Researcher: The starting design is a 76-residue minibinder against mitochondrial glutathione S-transferase 3 from Fungi incertae sedis.

Target: MVALLVPSEYGYVLGTATASALYLFSLAVKVGKARREANIPYPYVYAEKSEAEKDPKKNIFNCVQRVHQNSVEMFPIFQTLLLVGGLKYPEISSLSAGVFLLGRMVYASGYSTGDPSKRNRGAFSYLGLIGLLGTSSATIYSLLKN

Starting design: DLEKEYEELIEEIHSLNVDLFFKVLKSKGSEEAKKSAIILQIIQIYLAVAYPYEEPSEETIKVLKKIIKILKKLLN

Predicted structure:
């Protein structure tokens, strides 16, 4: 019965979810590169503020690290809404996820310049998240009604 | 030196995961590759989250090399 409720277009949802995990992985790779360029030893997660103010590479490392940390914080929410919303609305959910991811890429690109205010260029990612909240809510309502 | 090798192995794993994703997406992967993709996705999510914070060790390097061997088998 459950298999009959999953449309064949759910492949777009799974492909998008997997692509987003690969994107998160790419952000982790960027942290590793920025750490080496800034000479930040383990176990320190961030360079100290006084050092980052004097060294552009340490400032950029802090920004790149913050991008990764923020993305880890957001992705479980995003993945859950995508996988749920896609049960009934796979194409709209995948498009909304695309908008979210595009905005996250712009957020990451802006922040990684070393100027945190440039992250706001990617604020449109929230439109994608709102779309996913809508499709997830509609999916849950439909399943509870039936 | 461990840090450099760690970074290089992580970059290679990411590249191989991208290649595997497109191979499976285009339906050119073996049934073995398709069945294994879920297991390897869990491993790559762990690395995506943990890698920036974990100091490398010789044991970690050995594990990453094993992961690379598995990914290369799945691509061929």
């Amino acid at each position: 019965m459950v298999a009959l409720l999953v449309p064949s277009e759910y492949g777009y949802v799974l492909g998008t979810a997997t692509a987003s995990a690969l994107y998160l992985f790419s952000l982790a790779v960027k942290v590793g590169k920025a750490r080496r360029e800034a000479n930040i030893p383990y176990p320190y997660v961030y360079a100290e503020k006084s050092e980052a103010e004097k060294d552009p590479k340490k400032n950029i490392f802090n920004c790149v690290q913050r991008v990764h940390q923020n993305s880890v914080e957001m992705f479980p929410i995003f993945q859950t809404l995508l996988l749920v919303g896609g049960l009934k609305y796979p194409e709209i959910s995948s498009l909304s996820a695309g908008v979210f991811l595009l905005g996250r890429m712009v957020y990451a690109s802006g922040y990684s310049t070393g100027d945190p205010s440039k992250r706001n260029r990617g604020a449109f990612s929230y439109l994608g998240l709102i779309g996913l909240l809508g499709t997830s809510s509609a999916t849950i309502y439909s399943l509870l009604k039936n | 030196d461990l840090e450099k090798e760690y970074e290089e192995l992580i970059e290679e794993i990411h590249s191989l995961n991208v290649d595997l994703f497109f191979k499976v997406l285009k339906s050119k992967g073996s049934e073995e590759a398709k069945k294994s993709a879920i297991i390897l996705q869990i491993i790559q999510i762990y690395l995506a989250v943990a890698y920036p914070y974990e100091e490398p060790s010789e044991e970690t390097i050995k594990v990453l090399k094993k992961i690379i061997k598995i990914l290369k088998k799945l691509l061929n």

How does it sit?

Modeller: All structures and binding outcomes here are computational estimates, not measurements. Two binder helices lie against a largely hydrophobic target helix bearing Leu22, Phe25 and Val29. Binder Glu7 and Glu11 form salt bridges with target Arg36 and Lys33, while the loop after the binder's second helix reaches target Tyr42, Val45 and His68. Each round is compared with the parent sequence, the best design so far.

Researcher: The first round is His14Phe/Gln44Ser. Both original residues touch target Leu22 and Phe25; His14 also meets Ser26 and Val29 and hydrogen-bonds to the Leu22 backbone. What happens?

Modeller: The variant is predicted to bind more weakly. It has no reliable placement on the target, and neither substitution can be singled out.

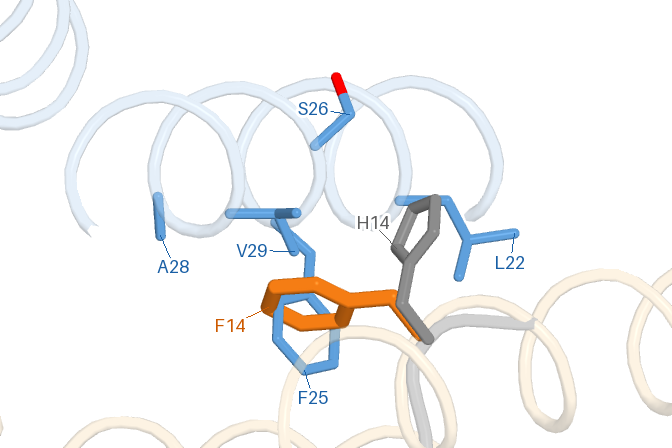
His14Phe superimposed on the parent's pose near target Leu22, Phe25, Ser26 and Val29, with the old side chain gray, the new one orange and the target blue. The close-ups each come from a single predicted structure, whose polar contacts are dashed; the text goes by what most predictions agree on, which may be fewer bonds.

Researcher: What about Glu54Ala, at a loop residue that grazes target Tyr42?

Modeller: The predicted effect is negative, and the binding mode becomes uncertain. So faint a contact doesn't explain that.

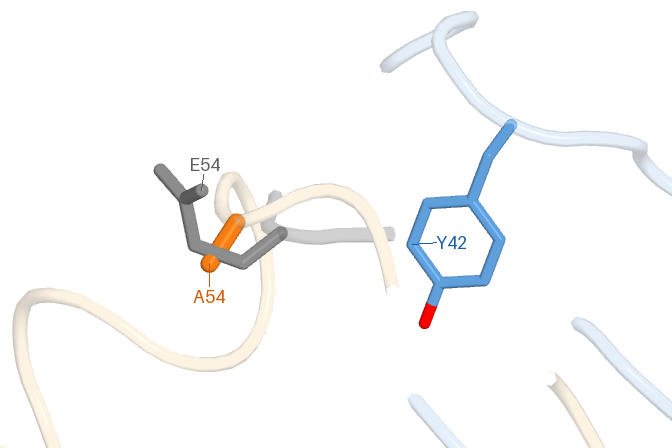
Glu54Ala beside target Tyr42.

Researcher: His14Asn/Ala48Val changes that histidine again, plus an alanine that rests on target Leu24 and Phe25 and hydrogen-bonds through its backbone to His68.

Modeller: This is expected to be a weaker binder, with no dependable pose. Valine may crowd a tight spot, or asparagine may cover too little surface.

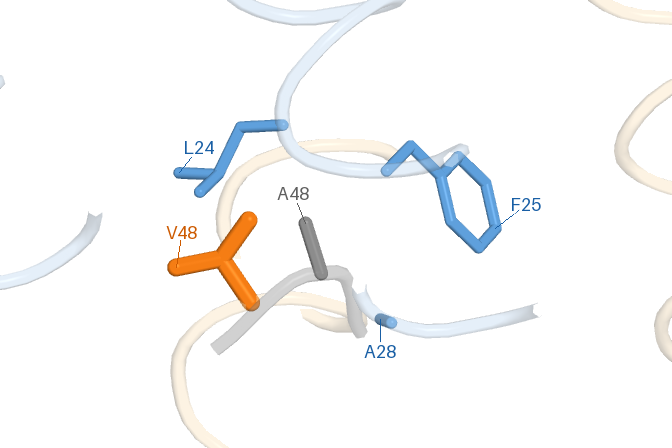
Ala48Val superimposed on the parent's pose, with target Leu24, Phe25 and Ala28.

Researcher: And Asn17Ile/Pro52Glu? Asn17 skims target Leu22 and Phe25. Pro52 nestles against Ala28, Val31 and His68, its backbone hydrogen-bonded to Arg35.

Modeller: The pair is predicted to impair binding, and no convincing complex emerges. Putting a flexible, charged residue in proline's mostly nonpolar niche is a plausible cause, though isoleucine could contribute.

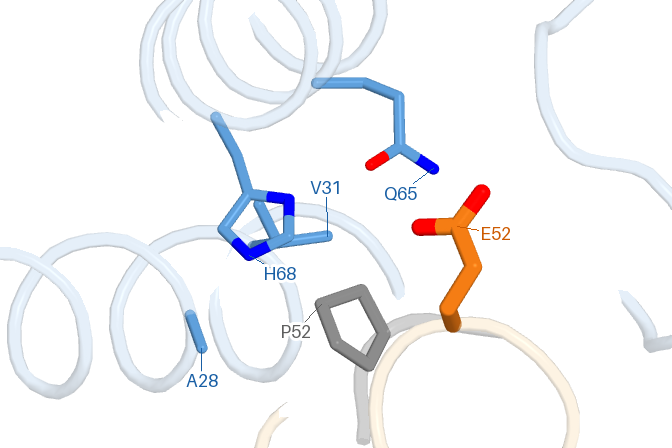
Pro52Glu superimposed on the parent's pose, with target Ala28, Val31, Gln65 and His68.

Researcher: In Ile13Ala/Ala48Ile, both original residues contact target Phe25.

Modeller: That is predicted to be deleterious, leaving the pose unresolved. Both branched replacements for Ala48 accompany setbacks, suggesting limited room, but neither comes alone.

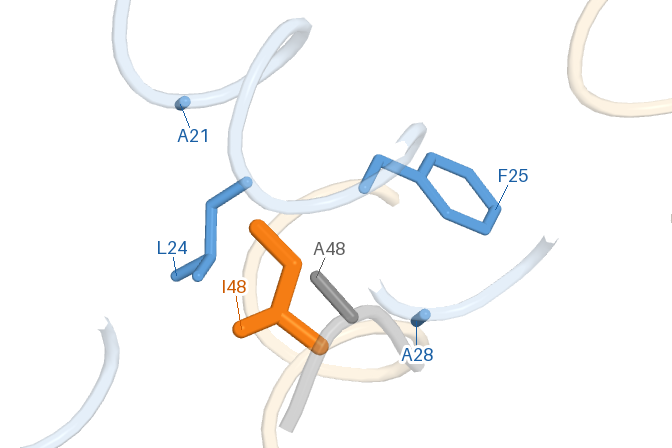
Ala48Ile superimposed on the parent's pose, with target Ala21, Leu24, Phe25 and Ala28.

Researcher: How does Ala37Ile fare? This second-helix alanine has no consistent contact with the target.

Modeller: It is predicted to be neutral. Isoleucine makes none either, so the parent sequence stays.

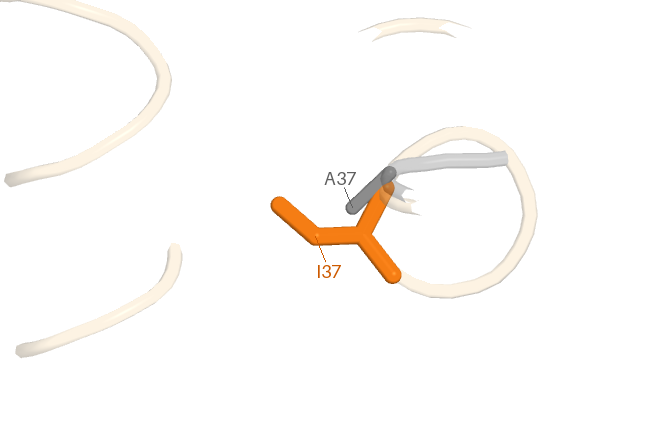
Ala37Ile, with no target residue close enough to show.

Researcher: Tyr6Trp enlarges a first-helix residue that lightly touches target Tyr42.

Modeller: The variant is predicted to bind more weakly and lacks a trustworthy pose. The larger ring may fit poorly, but the contacts don't establish why.

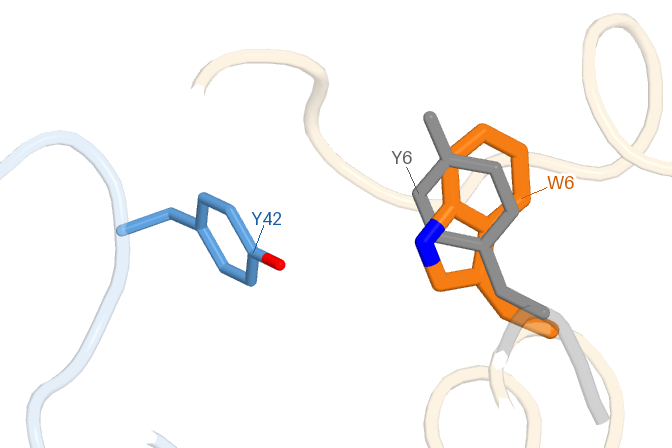
Tyr6Trp beside target Tyr42.

Researcher: What of Ile13Tyr/Leu47Asn? The original residues meet target Phe25 from different helices.

Modeller: The predicted effect is negative, with no clear docking arrangement. Both substitutions bring polar groups toward an aromatic ring that probably prefers hydrocarbon neighbours.

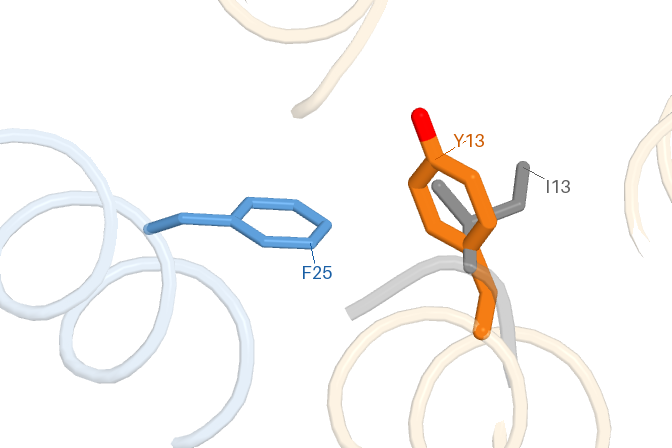
Ile13Tyr beside target Phe25.

Researcher: Glu7Asp/Asn17Ala shortens two first-helix residues. Glu7 lies against target Lys33 and forms a salt bridge with Arg36, while Asn17 skims Leu22 and Phe25.

Modeller: This is expected to be a stronger binder, and it becomes the parent sequence. Asp7 only brushes target Gly32 and Arg36, Ala17 grazes Leu22, and binder Glu11 loses its bridge to Lys33. The contacts don't explain the gain. Smaller side chains might let the helix settle better, but neither substitution earns separate credit.

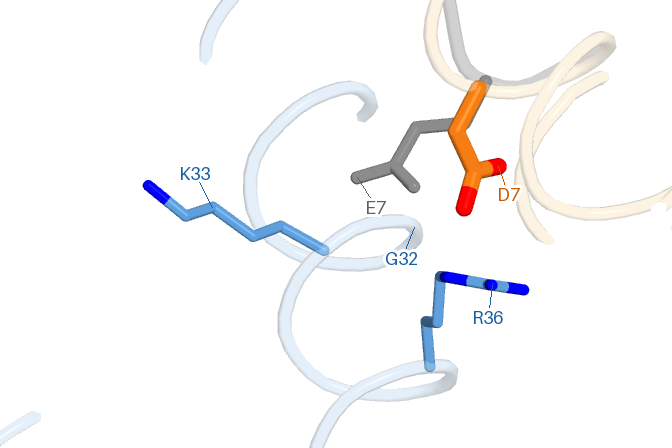
Glu7Asp with target Gly32, Lys33 and Arg36.

Researcher: Now Gln44Ser comes alone. In this parent sequence, Gln44 presses on target Ala21, Leu22 and Phe25.

Modeller: It is predicted to bind much more tightly and is carried forward. Ser44 retains target Ala21 and Phe25. Binder Leu40 now reaches target Thr18, binder Ile45 reaches Phe75, and the backbone of binder Tyr51 hydrogen-bonds to Tyr42. Removing a long polar side chain probably lets the second helix lie closer along this nonpolar face.

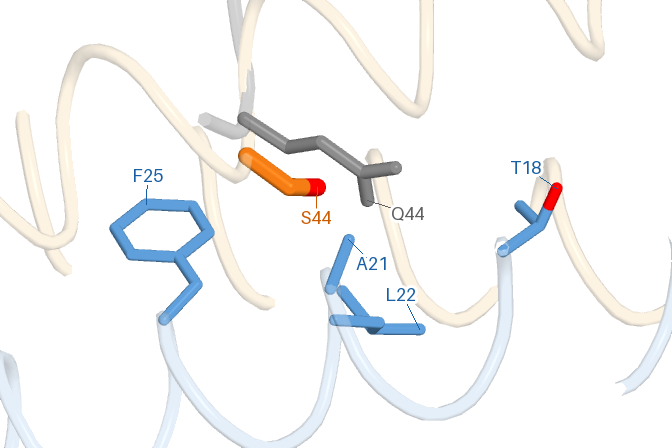
Gln44Ser with target Thr18, Ala21, Leu22 and Phe25.

Researcher: And Val49Leu, where the second-helix valine just reaches target Val72?

Modeller: It is expected to be a far weaker binder. Leucine makes fuller contact with Val72, but the binder shifts. Its Ile45 leaves target Phe75, its Tyr51 loses the bond to Tyr42, and its Glu11 loses a salt bridge it has by now with Arg36. The added bulk seems to buy a local contact at the expense of the overall fit.

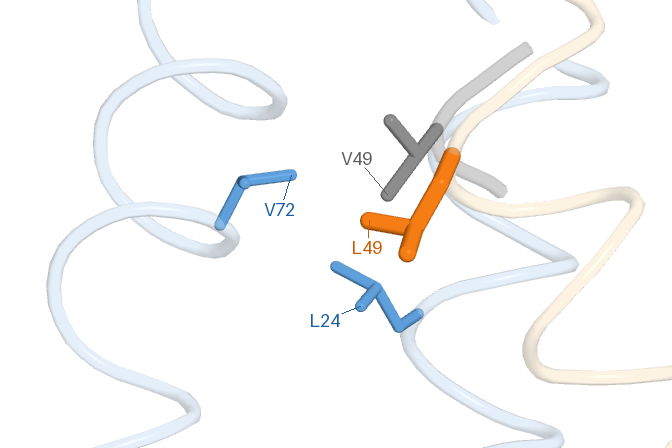
Val49Leu with target Leu24 and Val72.

Researcher: Leu47Asp/Tyr53Ser replaces a leucine on target Phe25 and a loop tyrosine on target Val45 and His68.

Modeller: The pair is predicted to be strongly deleterious, with no credible pose. Both substitutions remove hydrophobic surface, and aspartate may also put a charge beside Phe25.

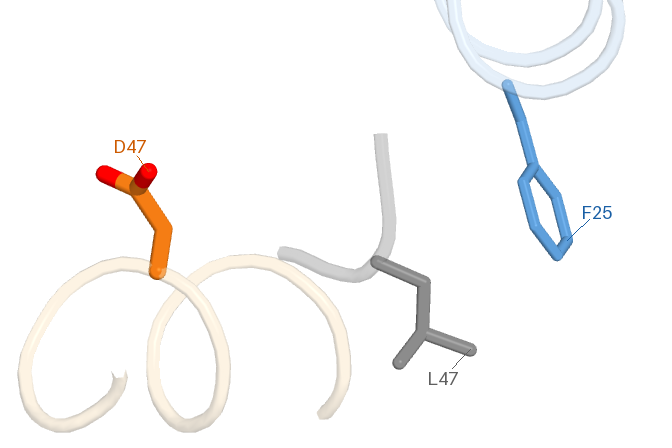
Leu47Asp superimposed on the parent's pose, beside target Phe25.

Researcher: What does Tyr53Ser do alone, with Leu47 intact?

Modeller: It is predicted to impair binding severely. Serine gives up target Val45 and His68 and merely brushes Tyr42. Binder Glu3 loses Tyr42, and the backbone bonds from binder Tyr51 and Pro52 to Tyr42 and Arg35 disappear. The tyrosine ring apparently anchors the loop.

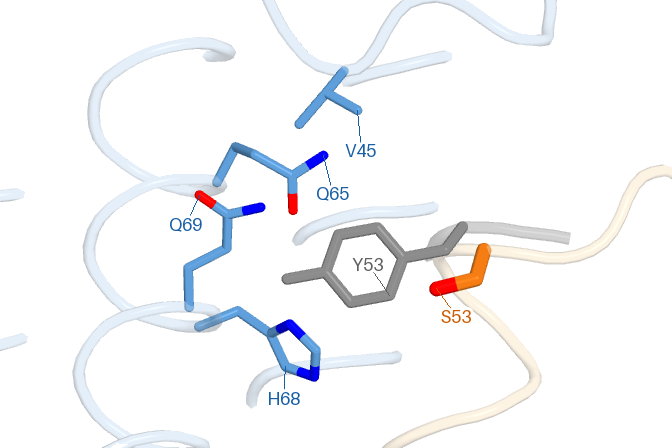
Tyr53Ser with target Val45, Gln65, His68 and Gln69.

Researcher: Tyr53Asp puts an acid at that same site by target Val45 and His68.

Modeller: The predicted effect is strongly negative, and the binder's placement is unclear. Like serine, aspartate probably cannot replace the ring's broad surface.

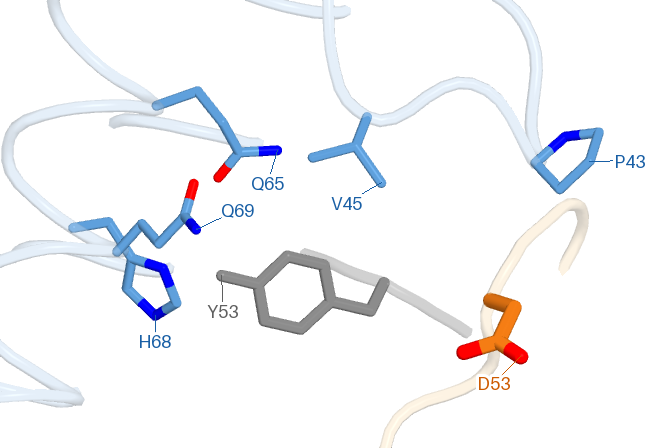
Tyr53Asp superimposed on the parent's pose, with target Pro43, Val45, Gln65, His68 and Gln69.

Researcher: And His14Phe alone? The histidine currently lies against target Phe25, Ser26 and Val29.

Modeller: It is predicted to improve binding and joins the parent sequence. Phenylalanine keeps those contacts and adds target Leu22, so a fully nonpolar ring seems to suit this patch. His14Phe and Gln44Ser together are unfavorable in round one, without Asp7 and Ala17, which suggests that their value depends on the surrounding sequence.

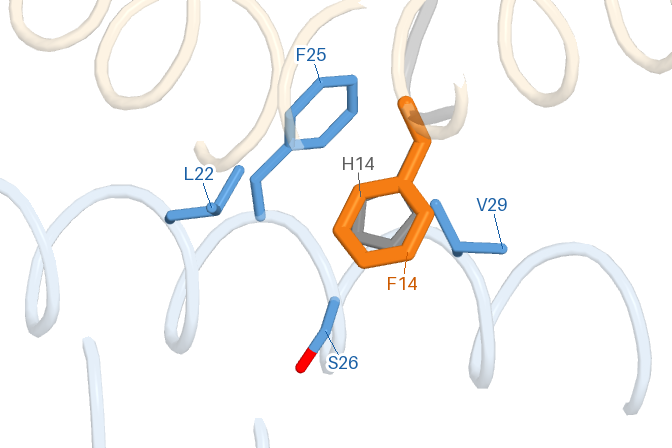
His14Phe with target Leu22, Phe25, Ser26 and Val29.

Researcher: Consider Tyr6Arg/Asp7Glu. Tyr6 now rests on target Tyr42, and Asp7 has a salt bridge with Arg36.

Modeller: This variant is predicted to bind far more weakly. Arg6 hydrogen-bonds to target Tyr42, Glu7 keeps the Arg36 bridge, and binder Glu11 switches from Arg36 to Lys33. Binder Glu3 loses Tyr42 and binder Tyr51 loses Val29. The new polar links may not repay the lost packing, though either substitution could be responsible.

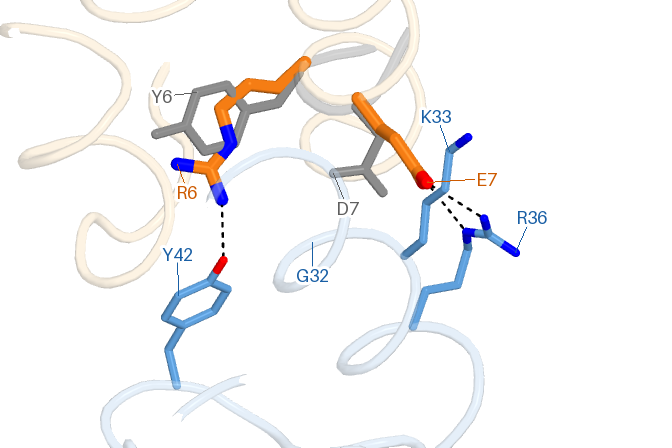
Tyr6Arg/Asp7Glu with target Gly32, Lys33, Arg36 and Tyr42.

Researcher: What about Leu2Ile, near the binder's N-terminus, with no persistent target contact?

Modeller: Binding is predicted to be essentially unchanged. Isoleucine also stays clear of the target, and the parent sequence keeps Leu2.

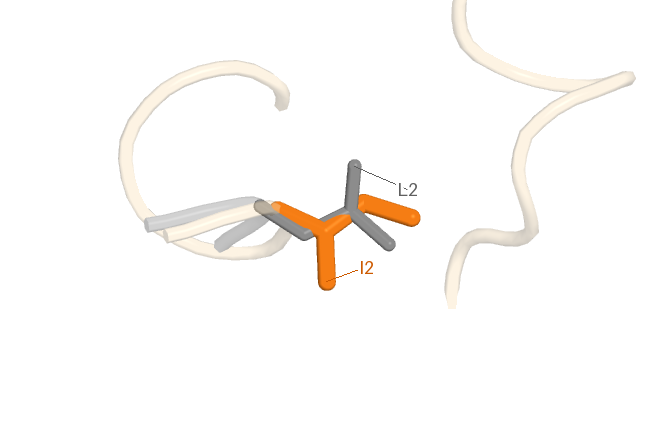
Leu2Ile, with no target residue close enough to show.

Researcher: Asp7Gln/Tyr53Lys changes the acid paired with target Arg36 and the ring on Val45 and His68.

Modeller: It is expected to be a much weaker binder. Gln7 touches target Gly32 and Arg36 without a salt bridge, and Lys53 only skims Tyr42. Binder Tyr6 leaves Tyr42, while binder Tyr51 loses Val29 and a hydrogen bond to Arg36. The other Tyr53 replacements suggest that losing the ring could suffice, leaving glutamine's share uncertain.

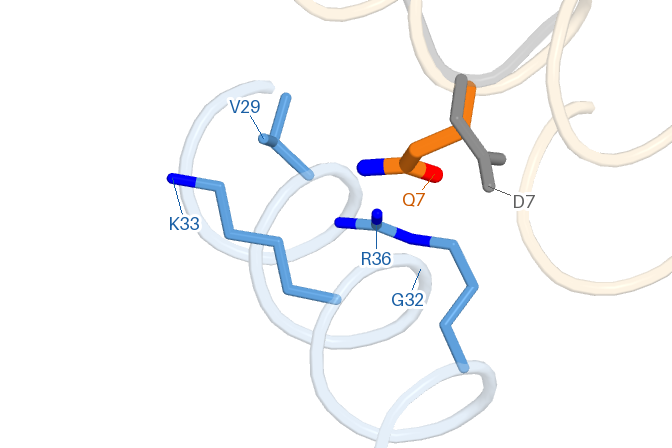
Asp7Gln with target Val29, Gly32, Lys33 and Arg36.

Researcher: And Leu47Gln, at the leucine against target Phe25?

Modeller: It is predicted to be deleterious. Glutamine still meets Phe25, and binder Tyr53 gains a hydrogen bond to target His68, but binder Ala48 loses Phe25. As the paired asparagine and aspartate variants also suggest, a polar group probably fits this site less well than leucine.

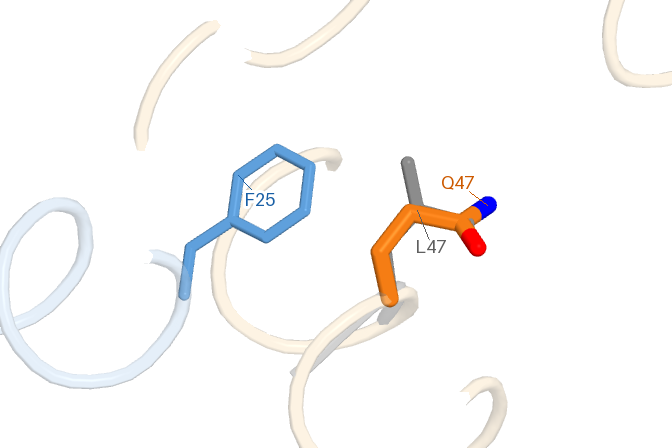
Leu47Gln beside target Phe25.

Researcher: Which design is best overall?

Modeller: The one carrying Glu7Asp/His14Phe/Asn17Ala/Gln44Ser. It is predicted to bind far more tightly than the starting design, with a confidently modelled interface.

Final design: DLEKEYDELIEEIFSLAVDLFFKVLKSKGSEEAKKSAIILQIISIYLAVAYPYEEPSEETIKVLKKIIKILKKLLN

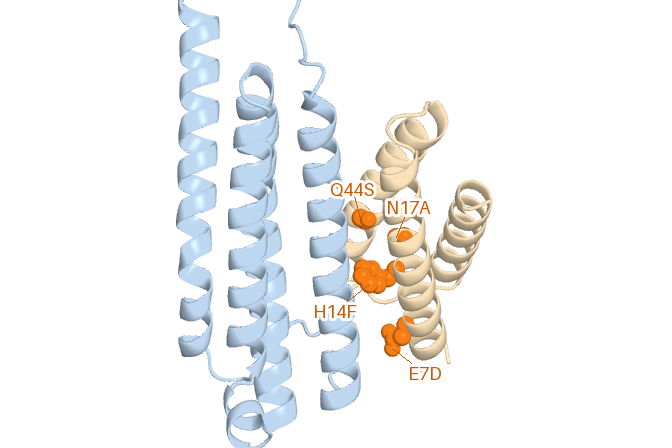
The final complex, with the target pale blue, the binder pale orange and the side chains that differ from the start as orange spheres.

Researcher: So what does this target want from a binder?

Modeller: The predictions favor hydrophobic cover around target Leu22 and Phe25, supplied by binder Ile10, Ile13, Phe14, Val18, Phe21 and Leu47. On the second helix they favor a small residue at 44, apparently letting Leu40 and Ile45 reach the target. They also support keeping Val49 and, less certainly, Ala48.

Further along, binder Tyr51 and Pro52 provide packing and backbone hydrogen bonds, and Tyr53 sets its ring against target Val45 and His68. Binder Tyr6 meets target Tyr42, while the acids Asp7 and Glu11 pair with Arg36, although the benefit of Asp7 is never separated from that of Ala17.

The predictions argue against polar residues at binder position 47, extra bulk at 49, and exchanging Tyr53 for small or charged side chains. Even the lightly engaged Tyr6 and Glu54 appear sensitive to change. Throughout, they favor a close fit of the whole binder over an added contact that unsettles the rest.